The target is a SigE family RNA polymerase sigma factor from Actinomycetes.

Target sequence: MGTEEDRDFCEYVMARQEPLRRSAFLLCRDVHQADDLVQTTITKLYLNWHRACRANSLDAYAYTVLVRVFLDEQRRGWWKVRLTDRTPDRVAEPEDTATRLSVRDALATLRPRHRAVLVLRYYQDLTIEQAADALRCSPGTIKSQTHRALEALRLALADAPEAARAPEITETLPVLGQLVGVPVVQRGA

Starting minibinder: SRRARLFIRLFFRFRRRYRRAKDDDDDEEERARLRDRIRSILEAIAREFPRLYEVFSQFWERIA

Backbone model:
Amino acid sequence: MGTEEDRDFCEYVMARQEPLRRSAFLLCRDVHQADDLVQTTITKLYLNWHRACRANSLDAYAYTVLVRVFLDEQRRGWWKVRLTDRTPDRVAEPEDTATRLSVRDALATLRPRHRAVLVLRYYQDLTIEQAADALRCSPGTIKSQTHRALEALRLALADAPEAARAPEITETLPVLGQLVGVPVVQRGA
Amino acid sequence: SRRARLFIRLFFRFRRRYRRAKDDDDDEEERARLRDRIRSILEAIAREFPRLYEVFSQFWERIA
Repeated sequence: MGTEEDRDFCEYVMARQEPLRRSAFLLCRDVHQADDLVQTTITKLYLNWHRACRANSLDAYAYTVLVRVFLDEQRRGWWKVRLTDRTPDRVAEPEDTATRLSVRDALATLRPRHRAVLVLRYYQDLTIEQAADALRCSPGTIKSQTHRALEALRLALADAPEAARAPEITETLPVLGQLVGVPVVQRGA
Repeated sequence: SRRARLFIRLFFRFRRRYRRAKDDDDDEEERARLRDRIRSILEAIAREFPRLYEVFSQFWERIA
């Protein structure tokens, strides 16, 4: 029964559960969907722990599983979930402040594949080669999909109200904020 | 082990159903039934796979 392997697995999950949840939340529009994604990922990690431990990077392996499960679910047309499904119906008023668009809201407007590329590359800091392996494509394809995903993100942010859309991107995905040219808060465009 | 794999699959299946019964359906009778199932699985994990218990008890605590 590999008691030492069970210990190593548990130590890994305890250390990485929160990063995995945050990545899942950026991928999924619904907290329940994100929780399901984490559960499935943890289950698959346990079932394949021997292979995971032999990988060049255990983190890259885990995020590969996470993203592949996510994309498989999206391919099946499982559901269309927006991040705002959990937002109160009435935003009580920030009349005195610009409406903020969260990084999650902007990512939710992207196609699932583009969302996955950005999360792998800029939230989990996978190299182009690791992302290519995760998504089963060439490094050149990752480069072109990254470019398209960044363009889509820029457009989503440009359509949102004002520069209030900047701070959450910078805090959550700082490199991504720089790449899409997120402006400082300002008025009157 | 094959037995651990079974417990993990059952635990997460019942945990998902519990969360839905709690958050979506607000079905107290189903929650109570699933809670008992989840506790039984965790007790078995604690006896047979005590290292795994630490992880799965934490997953349970998040939604219990």

All structures and outcomes here are model predictions rather than experimental results.

What does I8M/R15E/F59E/R62Q do to the starting binder?

Prediction: The modelled interaction gets much weaker, with no reliable placement. Binder Arg15 loses its charge match with target Asp35, and glutamate replaces a ring lying against target Val38; either could contribute. The start remains the template, the best design so far.

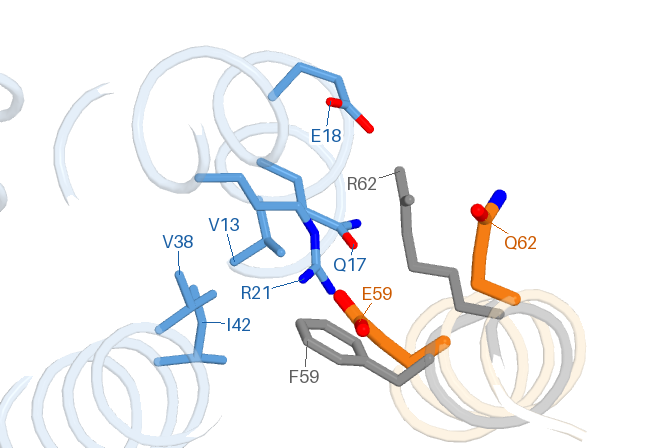
F59E/R62Q overlaid on the earlier pose near target Gln17, Glu18, Arg21 and Val38, with old side chains gray, new ones orange and target residues blue. These views use one predicted model apiece and draw its polar contacts as dashes; a bond that most other predictions lack is treated as absent in the text.

How does R5E/I8H/R15Y/D23E fare?

Prediction: It is computed to be highly unfavorable, and no dependable complex forms. All four swaps alter helix 1 residues that touch the target, from its His32 to its Leu47, so none can be singled out.

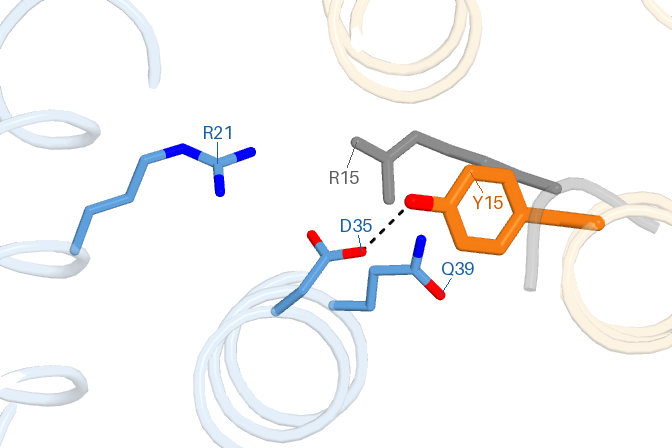
R15Y near target Arg21, Asp35 and Gln39.

What about A4V/I8H/E54R/V55F?

Prediction: This mutant is predicted to boost binding and becomes the template. The pose shifts. On helix 1, Val4 adds target Leu47 to its contacts, and His8 hydrogen-bonds to target Thr43, which isoleucine cannot do. On helix 3, Arg54 rests against target Met14, while Phe55 keeps valine's contacts and also reaches target Phe9, Gln17 and Ile42. Fuller coverage of this largely nonpolar patch plausibly helps, though no swap is isolated.

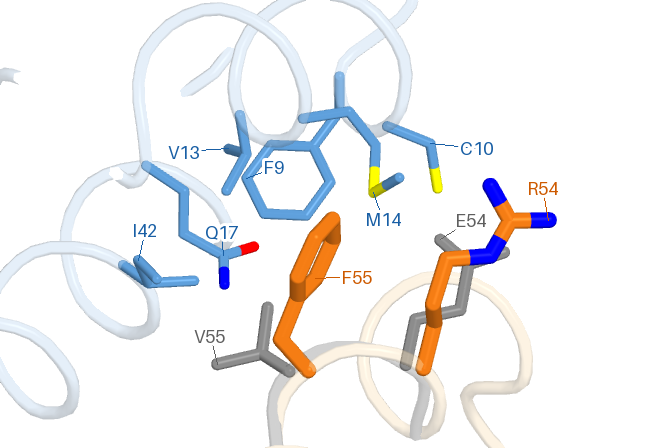
V55F/E54R near target Phe9, Met14 and Ile42, with the old binder overlaid on the new pose.

What follows from S1E/R51T?

Prediction: The modelled interaction gets weaker, so the template stays. Glu1, at the binder's tip, touches target Leu47 more fully, and Thr51 on helix 3 adds target Asp6, Phe9 and Tyr46. These extra contacts do not explain the decline.

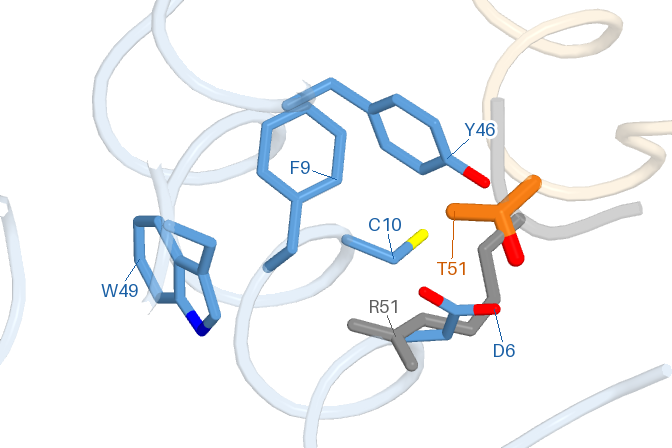
R51T near target Asp6, Phe9, Cys10 and Tyr46.

How does the template respond to R15W/R19P?

Prediction: The pair is computed to be very unfavorable, leaving no credible pose. Both binder arginines form salt bridges with target Asp36 that neither replacement can make, and proline may also distort helix 1.

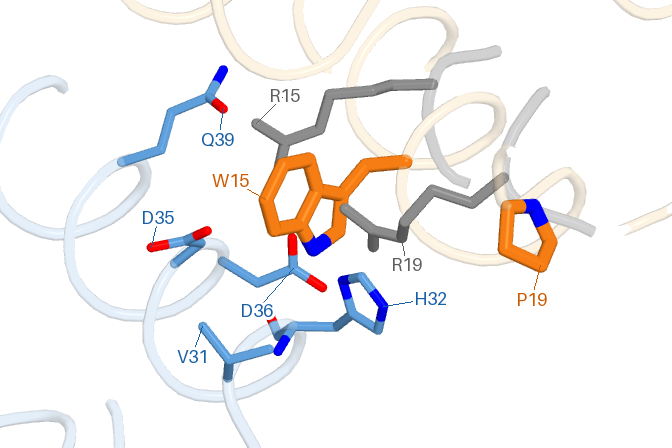
R15W/R19P overlaid on the earlier pose near target His32, Asp36 and Gln39.

What does R62Y do?

Prediction: It is predicted to diminish binding greatly. Arg62 on binder helix 3 pairs with target Asp35 despite lying near the target's positive Arg21, whereas tyrosine finds no lasting partner. Binder Gln58 also loses its hydrogen bond to target Gln17, so the ring may unsettle neighboring contacts.

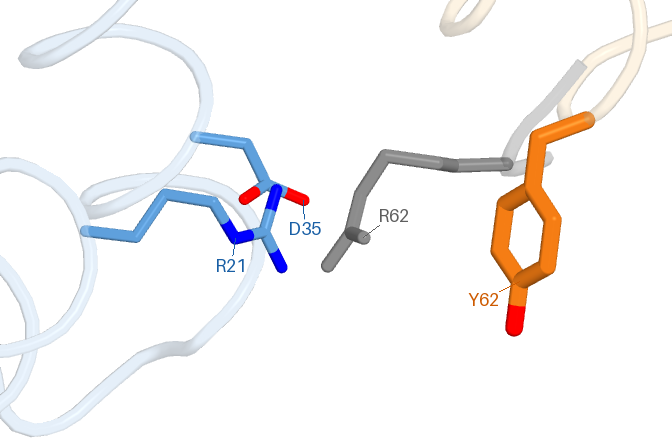
R62Y near target Arg21 and Asp35.

And H8Q/F12W/F49V/R62H?

Prediction: The modelled interaction gets far weaker, and the binder's placement becomes uncertain. The swaps replace its contacts with target Thr43, Asp36, Tyr46 and Asp35, respectively, across two helices and a loop, so the cause is unresolved.

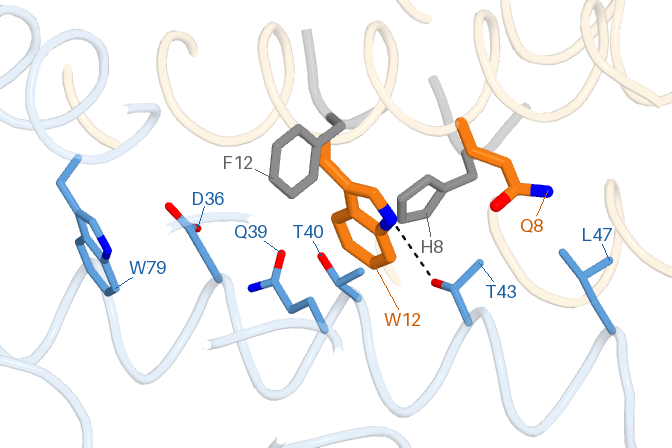
H8Q/F12W near target Asp36, Gln39, Thr40 and Thr43.

Where does R15Y/F59V lead?

Prediction: It is computed to be favorable, and both swaps join the template. Binder Tyr15 only grazes the target, giving up arginine's bonds to target Asp36 and Gln39. Val59 on helix 3 keeps only target Gln39 among phenylalanine's partners, while binder Leu52 gains target Phe9. A smaller residue may let helix 3 settle better, but the contacts offer no clear explanation.

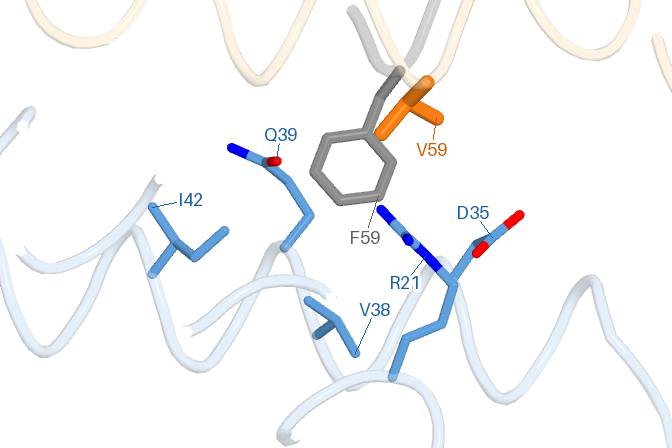
F59V near target Asp35, Val38, Gln39 and Ile42.

What is the effect of F55I/Q58A?

Prediction: This mutant is predicted to diminish binding sharply and is set aside. Binder Ile55 falls short of target Phe9 and Gln17, and binder Ala58 touches target Met14 but cannot keep the hydrogen bond to Gln17. Releasing that target glutamine at both positions may be costly.

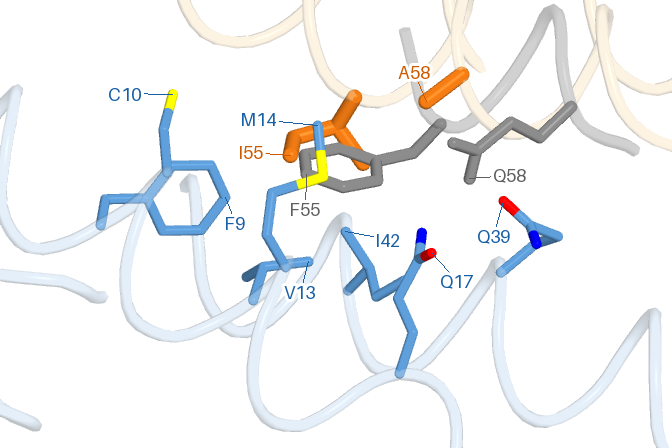
F55I/Q58A near target Phe9, Met14 and Gln17.

How does F12M compare with the template?

Prediction: The modelled interaction gets stronger, and Met12 is carried forward. This helix 1 residue lies against target Asp36 and Gln39 just as phenylalanine does, while binder Arg62 loses its salt bridge to target Asp35. A flexible chain may fit this polar surface better than a rigid ring, although the contacts do not show why.

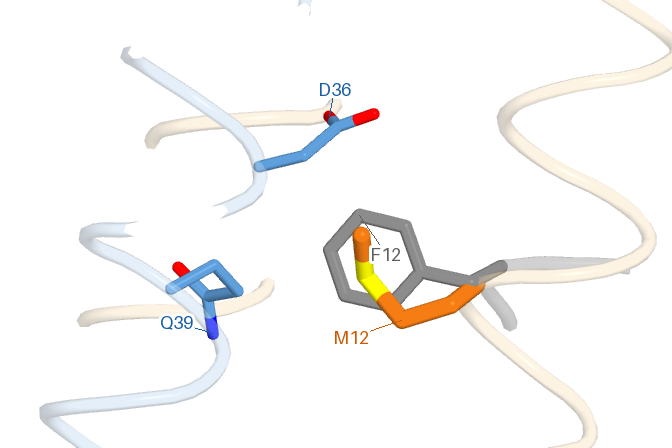
F12M near target Asp36 and Gln39.

What happens with F55I alone?

Prediction: Computed binding is essentially unchanged, and the template keeps Phe55. Isoleucine loses target Phe9 and Gln17 but holds Cys10, Val13, Met14 and Ile42, which apparently suffices. That implicates Q58A, or the combination, in the earlier F55I/Q58A loss, though the template has since changed.

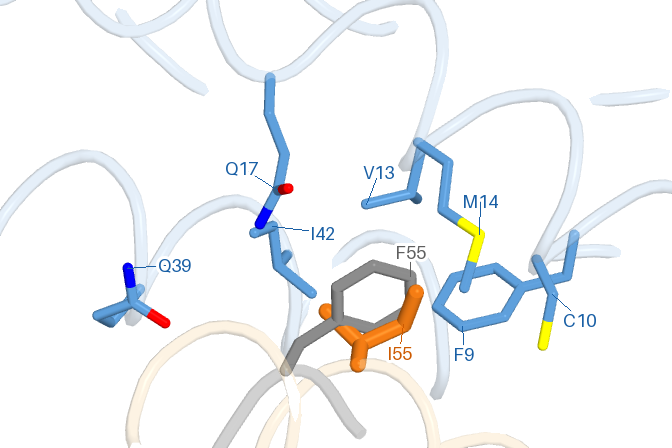
F55I near target Phe9, Cys10, Val13, Met14 and Ile42.

What comes of R5Y/H8L?

Prediction: It is computed to be strongly unfavorable, with no trustworthy pose. Binder His8 hydrogen-bonds to target Thr40 and Thr43, whose hydroxyls leucine cannot satisfy. That is a likely cause, but replacing binder Arg5 beside target Leu47 may also matter.

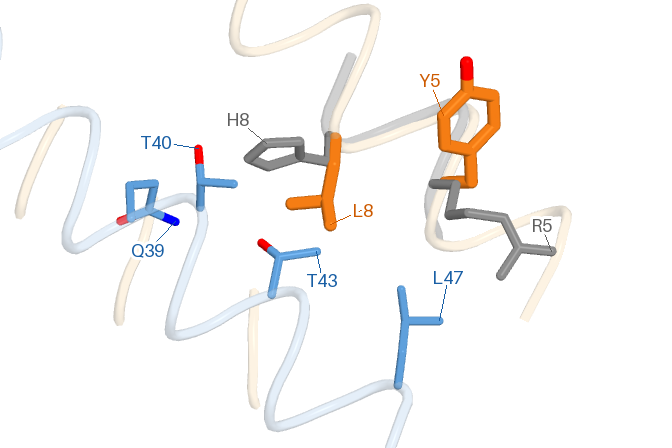
R5Y/H8L overlaid on the earlier pose near target Thr40, Thr43 and Leu47.

How about Y15F/R16N/F49W/R54Y?

Prediction: The modelled interaction gets much weaker. Binder Asn16 offers target Asp36 a hydrogen bond in place of a salt bridge, while the other swapped positions keep their partners. Lost charge pairing is one possible reason, and the bulkier rings at binder positions 49 and 54 are another.

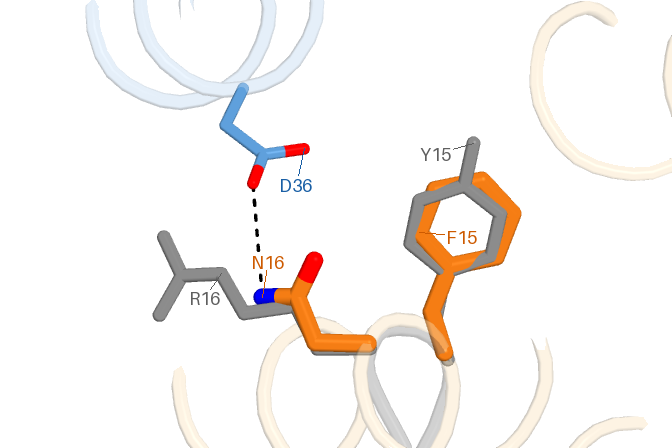
Y15F/R16N near target Asp36.

What does R51W/L52Q/R54L/F55V bring?

Prediction: These swaps are predicted to diminish binding severely, leaving no convincing complex. On helix 3, polar glutamine replaces the leucine against target Tyr46, and valine shrinks the side chain covering target Phe9, Val13 and Ile42. Together the swaps probably spoil the nonpolar fit.

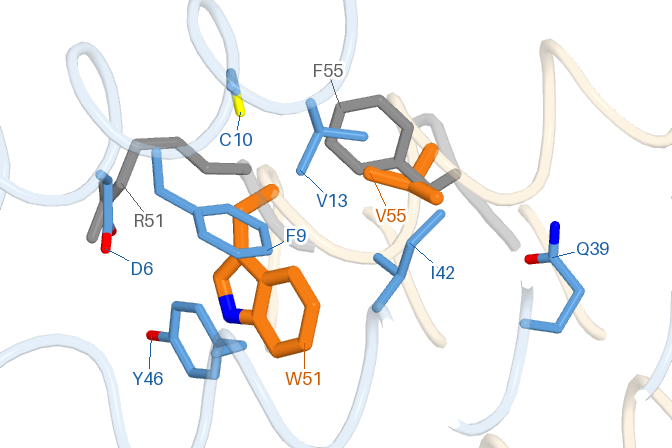
R51W/F55V near target Phe9, Cys10, Ile42 and Tyr46.

How does R16K/R19H/L52V/V59T turn out?

Prediction: It is computed to be very unfavorable, and the binder cannot be placed reliably. Lysine and mostly neutral histidine may substitute poorly for the arginines gripping target Asp36, while the shorter binder Val52 may miss target Tyr46. Their separate effects are unknown.

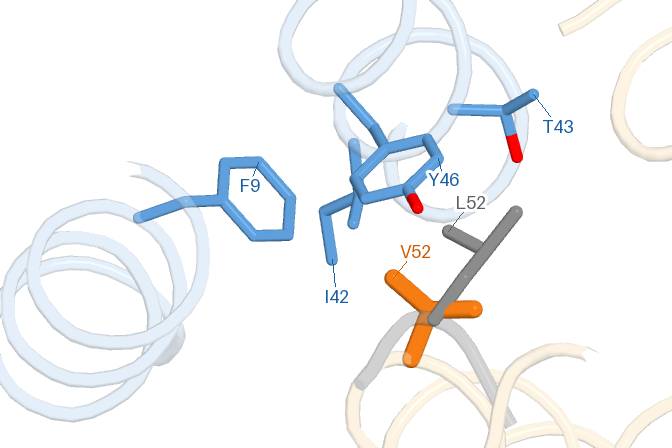
L52V near target Phe9, Ile42, Thr43 and Tyr46.

What results from F56Y/R62A?

Prediction: The modelled interaction stays about level, and the template is retained. Tyr56 on helix 3 gains a hydrogen bond to target Thr43, while binder Ala62 removes a positive charge near target Arg21 and makes no persistent contact. The effects may be small or may cancel.

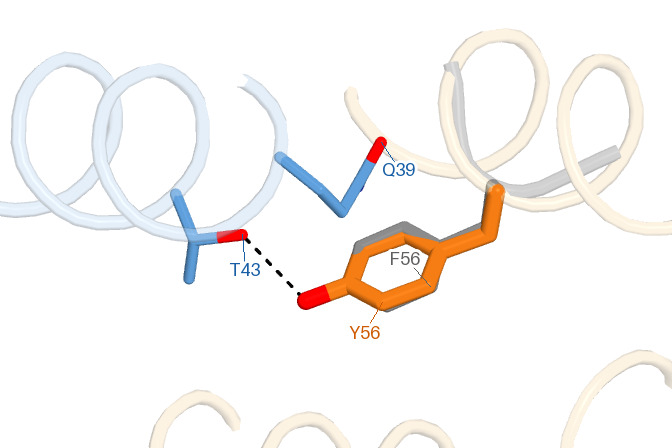
F56Y near target Gln39 and Thr43.

And what of R5W/F49M/F55H/Q58S?

Prediction: It is predicted to diminish binding and is not kept. Binder Trp5 spreads over more of the target, but Met49 and Ser58 only brush target Tyr46 and Gln17. Binder His55 hydrogen-bonds to target Gln39 while leaving Phe9, Cys10, Met14 and Gln17 behind. The lost nonpolar packing may outweigh the gains.

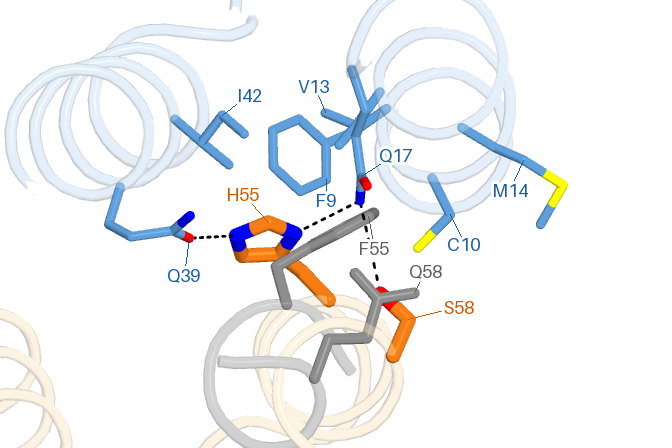
F55H/Q58S near target Val13, Gln17, Gln39 and Ile42.

Which design is best overall?

The template carrying A4V/I8H/F12M/R15Y/E54R/V55F/F59V is computed to be far more favorable than the start, with a confidently modelled interface.

Final sequence: SRRVRLFHRLFMRFYRRYRRAKDDDDDEEERARLRDRIRSILEAIAREFPRLYRFFSQVWERIA

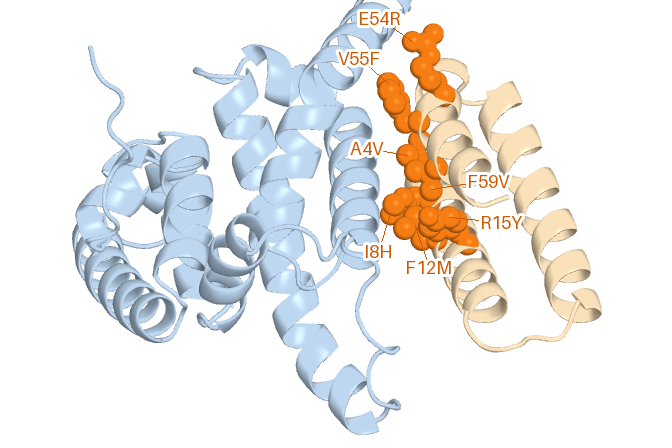
The final complex, with the target pale blue, the binder pale orange and side chains that differ from the start as orange spheres.

What does this target want from a binder?

On helix 1, the predictions favor histidine at position 8 to hydrogen-bond with target Thr40 and Thr43, methionine over phenylalanine at 12, and arginines at 16 and 19 facing target Asp36. Nonpolar binder residues at 4, 49 and 52 surround target Tyr46. On helix 3, they favor phenylalanine or isoleucine at 55 for the patch around target Val13, Met14 and Ile42, and glutamine at 58 for target Gln17.

They disfavor tyrosine at binder position 62, along with combinations that strip the threonine hydrogen bonds, weaken the pairing with target Asp36 or put polar residues at binder positions 52 or 55. Only positions 12, 55 and 62 are tested singly, so the other preferences are inferences from contacts and grouped swaps.